Client: The target is a helix-turn-helix transcriptional regulator from Ligilactobacillus saerimneri.

Target sequence: MNTWDDLLKNQTALTKEEVYIIDSLSSLVVQRIKRGITQAELAKQMGMSQSQLARLENLDYFPEITMLYKYTAGLAAQIENNKKI

Starting minibinder: MRRDPARERRLDRYARRMKELADAAGGPPPEEVQRRLAAVVVQFANRDDDDEEFDRRIREILA

Folding the sequences together gives this model.
Amino acid sequence: MNTWDDLLKNQTALTKEEVYIIDSLSSLVVQRIKRGITQAELAKQMGMSQSQLARLENLDYFPEITMLYKYTAGLAAQIENNKKI
Amino acid sequence: MRRDPARERRLDRYARRMKELADAAGGPPPEEVQRRLAAVVVQFANRDDDDEEFDRRIREILA
């Protein structure tokens, strides 16, 4: 019989790869916020709507590793764009 | 490589709080929901210490 204690101790709800992706995305979101970059600005760089980015950041679905690369690239592009002003 | 000890403490704290909220909402949810809850615990362990925002997210998922 499954209990919450078994799930927390074993950490079997997520694979190690899934934990890595969520850890990495969470750190990137913190970086976006610290730099004052809005979801709308980043979503534009990523080629998605603000609503789509909001769902990603809320973890409404499990992101794939390719999403980390897109987020990173979008963030870098927006940082460079901000310097050009 | 190894996470910092503060992250490990936050992960433990948020996991316990998530369990408390799930038990108050009626016990363990379906596995699919458990995976989403686990993801939010990991997210908050790396991000911030706003307990009110964490509670809101967990309750939203459990609703």

Consultant: All structures and binding changes here are computed predictions, not laboratory measurements.

Client: The first design is R36Q, in the binder's second helix, where R36 forms a salt bridge with the target's D60. What happens?

Consultant: Predicted binding is about the same, so the starting design remains the baseline. Glutamine cannot keep the charge pairing, but the model cannot place this variant reliably, so it is uncertain what that bridge contributes.

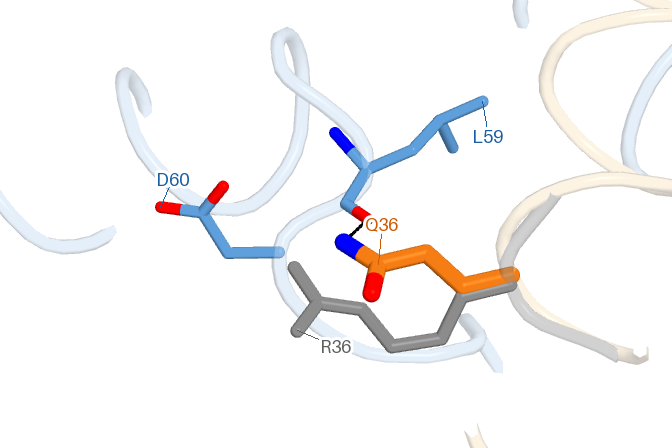
R36Q near the target's L59 and D60, with the old side chain gray, the new one orange and target residues blue. Each close-up shows one of several predicted models, with close polar atoms joined by dashes; the discussion ignores those that don't recur across predictions.

Client: What about A39E/Q43E, in the same helix? A39 rests against the target's F62, while Q43 touches its L59 and hydrogen-bonds to its E57 backbone.

Consultant: The pair is predicted to impair binding and is dropped. No dependable pose emerges. Added negative charge may sit badly near the target's acidic E57 and D60, though this design cannot separate the replacements.

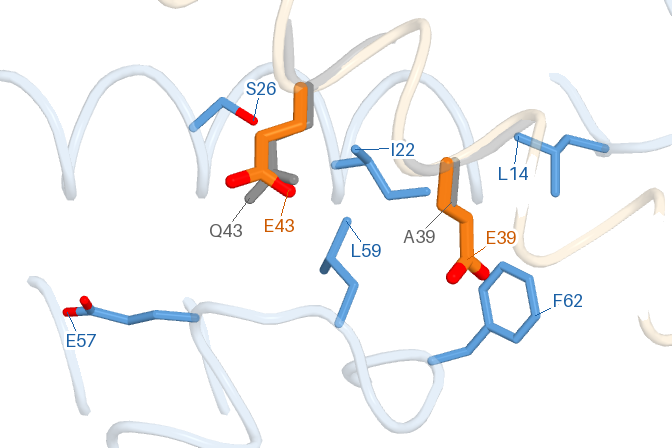
A39E/Q43E laid onto the earlier design's pose, with the target's I22, E57, L59 and F62.

Client: And V42I? This valine in the second helix lies against the target's I22 and D23.

Consultant: V42I is predicted to improve binding and becomes the baseline. Isoleucine keeps those contacts and also reaches the target's V19. Its extra carbon probably fills out the hydrophobic patch more completely.

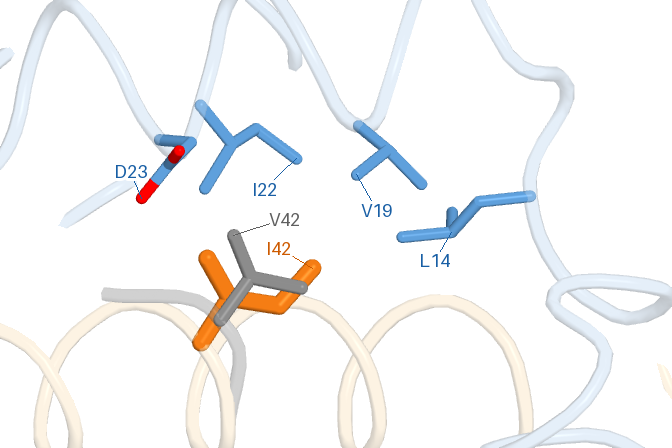
V42I with the target's L14, V19, I22 and D23.

Client: In the binder's first helix, R7 makes a salt bridge with the target's D23. How does R7K fare?

Consultant: Lysine is predicted to improve binding, so it joins I42 in the baseline. The bridge persists, while the binder's L37 loses touch with the target's W4. Lysine's smaller charged tip might fit better, but the contacts do not explain the gain.

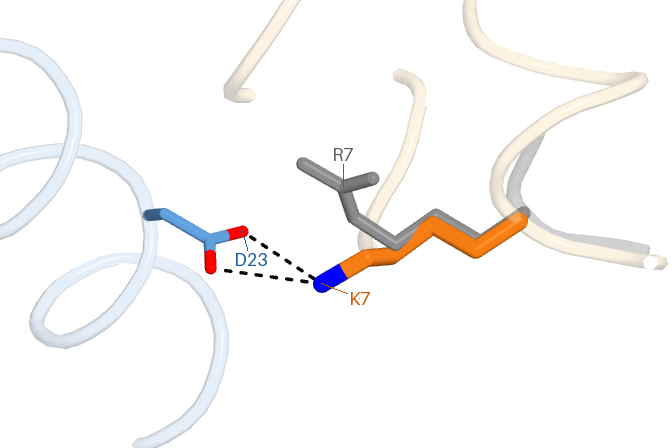
R7K beside the target's D23.

Client: Next is A15E/A22G/D23E/L37F. In the binder's first helix, A15 grazes the target's L8, A22 packs against its W4, and the binder's own D23 hydrogen-bonds to that tryptophan. L37, in the second helix, has no consistent partner.

Consultant: Together they are predicted to impair binding, and the baseline stands. E15 now packs against the target's L8 and F37 against its W4, but G22 and E23 only brush W4. Losing the earlier contacts may outweigh the additions, and glycine can destabilize a helix, but no replacement is isolated.

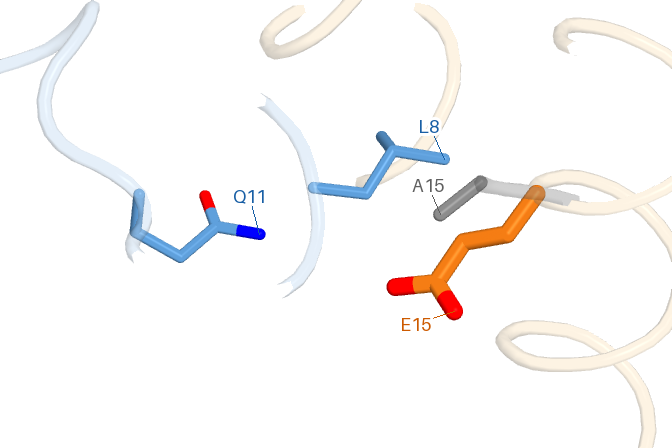
A15E with the target's L8 and Q11.

Client: What does N46Q do? N46, in the loop after the second helix, hydrogen-bonds to the target's D23 and touches its S26.

Consultant: It is predicted to impair binding and is left out. Glutamine retains the hydrogen bond and packs against the target's D23, S26 and S27. The contacts offer no clear reason for the decline, and show that touching more is not necessarily better.

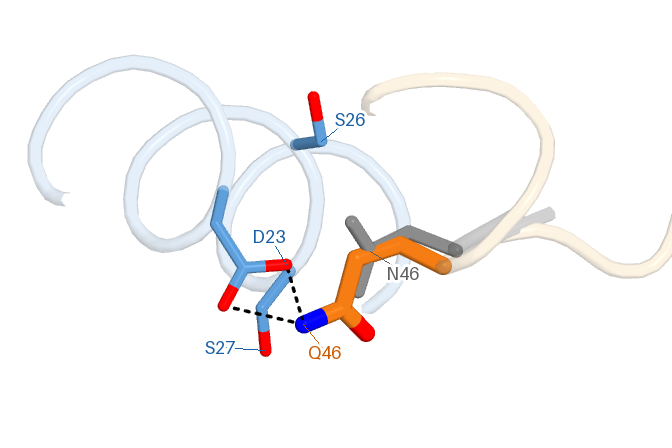
N46Q with the target's D23, S26 and S27.

Client: How about K7R/R57I? K7 pairs with the target's D23, and R57, in the binder's third helix, hydrogen-bonds to the target's N58.

Consultant: This design is predicted to impair binding sharply, so neither replacement stays. Its pose is uncertain. It differs from the earlier V42I design only by R57I, which suggests that losing R57 adds to the cost of restoring R7. Isoleucine has no side-chain group for hydrogen bonding.

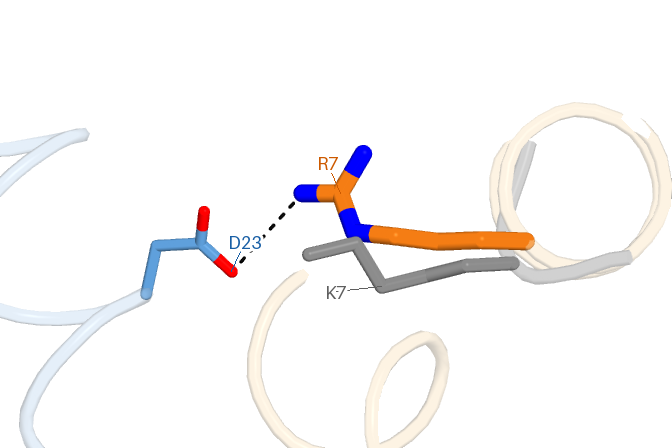
K7R beside the target's D23.

Client: Now consider Y14R/E31N/N46Q/R47G. Y14 in the first helix and E31 in the second have no lasting target contacts. In the loop, N46 bonds to the target's D23 and touches its S26, while R47 skims its V30.

Consultant: The combination is predicted to improve binding, and all four enter the baseline. The binder shifts position. Q46 keeps the D23 bond and packs against the target's S26 and V30, N31 meets its T12, and R14 and G47 make no regular contact. Elsewhere, the binder's D12 gains a hydrogen bond to the target's W4 backbone and A38 reaches its L7, while R35 trades a bond to the target's A13 backbone for packing on T12.

Since N46Q alone was unfavorable, its effect may depend on its neighbors, or the other replacements may outweigh it. Glycine could let the loop settle differently, but none earns individual credit.

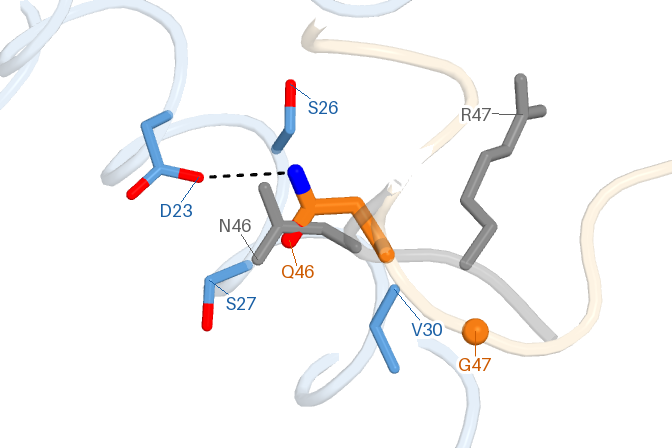
N46Q/R47G with the target's D23, S26, S27 and V30.

Client: What about Q43E alone? Q43 still touches the target's L59 and bonds to its E57 backbone.

Consultant: That single replacement is predicted to impair binding severely and is discarded. The model finds no trustworthy pose. Glutamate is about the same size as glutamine but cannot normally donate a hydrogen bond to a backbone carbonyl. It also brings negative charge to an acidic region, and either could explain the loss.

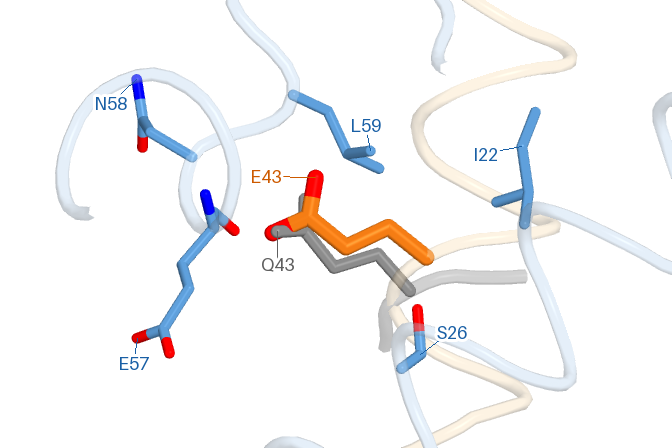
Q43E laid onto the earlier design's pose, with the target's E57, N58 and L59.

Client: Take L11F/D12V/Q34E/Q46R. In the first helix, L11 packs against the target's W4 and D12 bonds to that residue's backbone. Q34, in the second helix, hydrogen-bonds to the target's N10, and the loop's Q46 engages its D23, S26 and V30.

Consultant: The set is predicted to impair binding greatly, leaving the baseline unchanged. There is no reliable pose to inspect. Valine cannot make aspartate's side-chain hydrogen bond, and the bulkier F11 and R46 might crowd their sites, but the cause cannot be assigned.

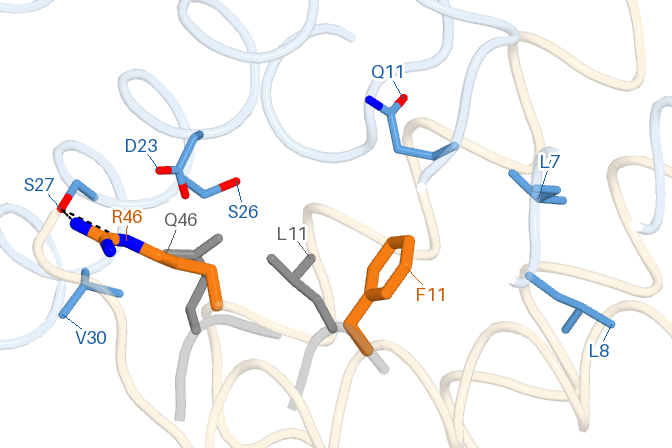
L11F/Q46R with the target's L7, L8, D23, S26 and V30.

Client: And K19A/Q43E? K19, in the first helix, only just reaches the target's N2, while Q43 has its E57 backbone bond and L59 contact.

Consultant: These are predicted to impair binding heavily and are not kept. The placement is again unresolved. Q43E alone had a similarly large effect, so this says little about K19A beyond its failure to compensate.

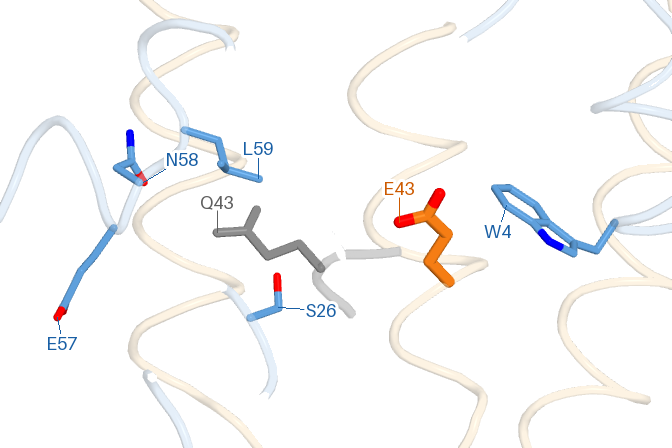
Q43E laid onto the earlier design's pose, with the target's S26, E57, N58 and L59.

Client: How does A15L/R36Q/A38I/Q43Y compare? A15 lightly touches the target's T3 and W4. R36 now bonds to the backbone of the target's N58 and L59 and packs against L59. A38 contacts the target's L7 and L14, and Q43 its E57 and L59.

Consultant: This design is predicted to impair binding substantially, and the baseline holds. The pose moves. L15 meets the target's L7, I38 keeps L14 but loses L7, and Q36 merely brushes F62. Y43 preserves the E57 backbone bond and L59 contact while adding the target's S26.

The binder's R35 regains its bond to the target's A13, and Q46 reaches its S27, but the binder's D12 bond and the packing on the target's T12 disappear. Larger side chains may displace the binder, or losing R36's bonds may be responsible.

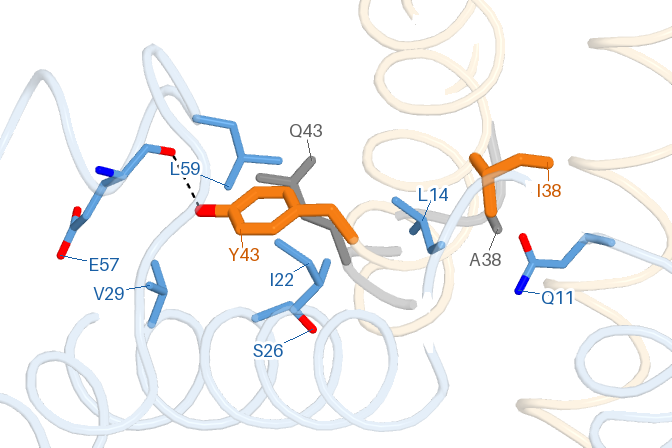
A38I/Q43Y with the target's L14, I22, S26, E57 and L59.

Client: What happens with R36N alone, given those arginine contacts with the target's N58 and L59?

Consultant: R36N is predicted to impair binding markedly, so arginine stays. The binder shifts and N36 has no stable partner, probably because it is too short to reach that loop. R36Q made little difference at the start, but glutamine is longer, and arginine's contacts were different then.

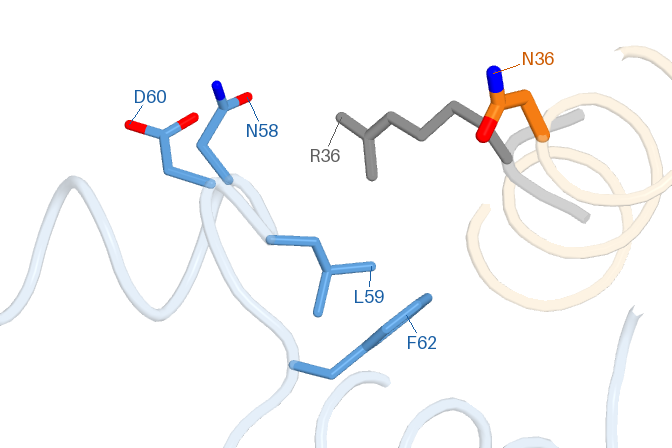
R36N with the target's N58, L59, D60 and F62.

Client: What about R3F/P30S? Both sit in binder loops, and neither R3 nor P30 consistently touches the target.

Consultant: The pair is predicted to improve binding and becomes part of the baseline. F3 packs against the target's V19 and D23, while S30 remains uninvolved. The binder's R35 recovers its bond to the target's A13 backbone, although packing on the target's T12 and between A38 and the target's L7 is lost. An aromatic ring covering V19 is a plausible benefit, but P30S could contribute through loop flexibility.

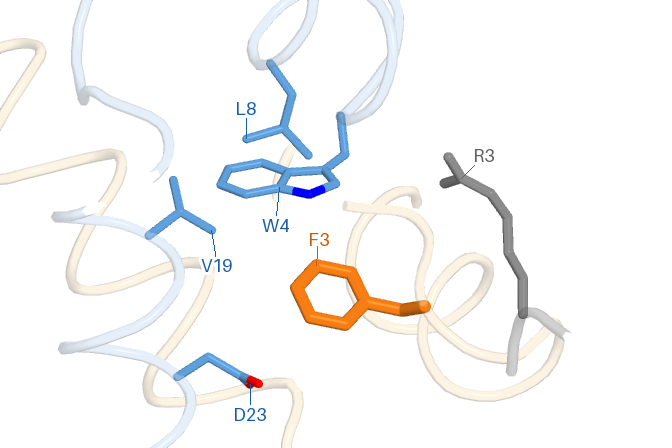
R3F with the target's W4, L8, V19 and D23, the old binder laid onto the new pose.

Client: And E32A? E32, in the second helix, makes no sustained target contact.

Consultant: It is predicted to leave binding essentially unchanged and is not adopted. A32 has no partner either, which likely explains the indifference, although the binder's A15 loses contact with the target's W4.

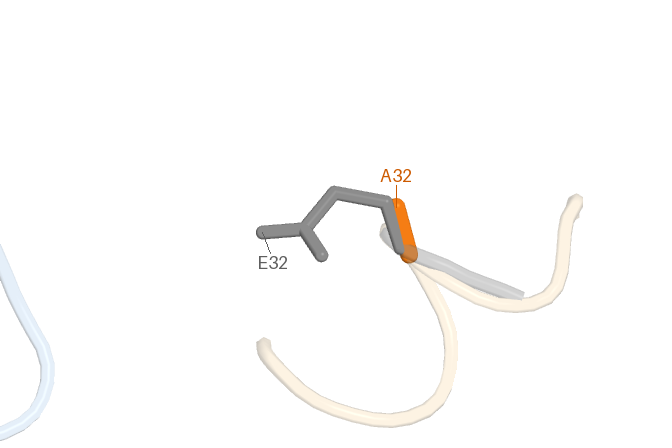
E32A, with no target residue close enough to be drawn.

Client: How does K7Y do, replacing the lysine that forms a salt bridge with the target's D23?

Consultant: Tyrosine is predicted to impair binding strongly, so K7 remains. Y7 hydrogen-bonds to D23, but the pose shifts and the binder's F3 leaves the target's V19 and D23. The binder's K19 gains contact with the target's W4 and L8, P29 reaches W4, and the binder's E8 moves away from the like-charged target D5. These apparent benefits probably cannot offset losing the charge pairing and F3's packing.

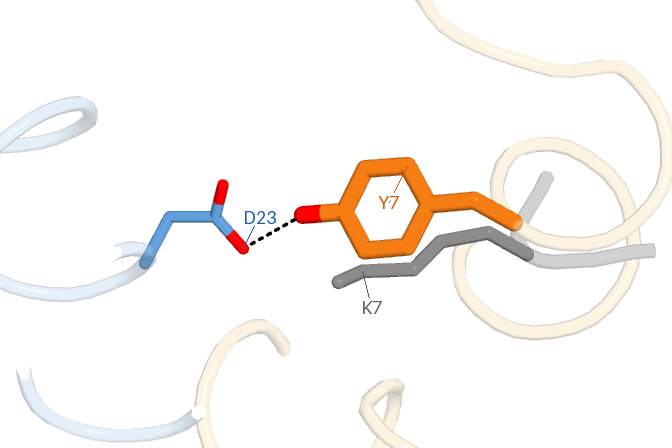
K7Y beside the target's D23.

Client: Which design comes out best overall?

Consultant: The baseline carrying R3F/R7K/Y14R/P30S/E31N/V42I/N46Q/R47G. It is predicted to bind far better than the starting design, with a confidently modelled interface.

Final sequence: MRFDPAKERRLDRRARRMKELADAAGGPPSNEVQRRLAAVVIQFAQGDDDDEEFDRRIREILA

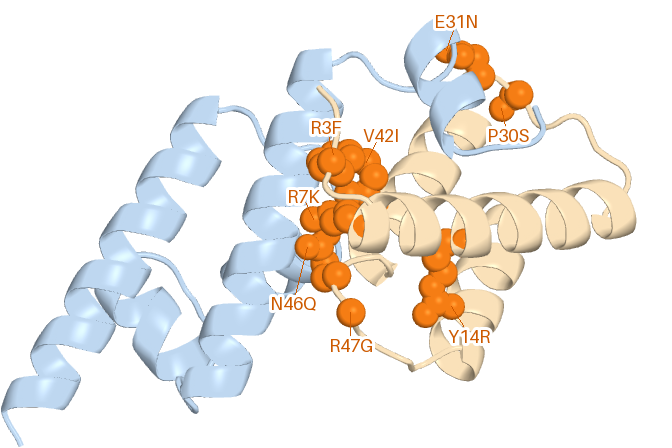
The final complex, with the target pale blue, the binder pale orange and side chains that differ from the start as orange spheres.

Client: What does this target want from a binder?

Consultant: The predictions favor hydrophobic coverage of the target's W4, V19 and I22. Isoleucine at binder position 42 touches all three, supported by L11, A15 and V41 at W4, A39 at I22, and F3 at V19, although F3's benefit is not isolated.

Around that patch, they favor positive charge and hydrogen-bond donors. The target's D23 pairs best with lysine among the residues tried at binder position 7, and also bonds to Q46, which is favored only in combination. The binder's R35 bridges to the target's E18 and bonds to its A13 backbone, while the binder's R2 and D12 engage the target's D5 and W4 backbone, respectively. The target's loop side around E57 to L59 appears to suit glutamine at binder position 43 and arginine at 57, with arginine also worth keeping at 36.

The clearest things to avoid, by these predictions, are glutamate at binder position 43, asparagine at 36 and tyrosine at 7. Removing R57 also looks costly, and extra contacts are no guarantee of improvement when existing ones are lost.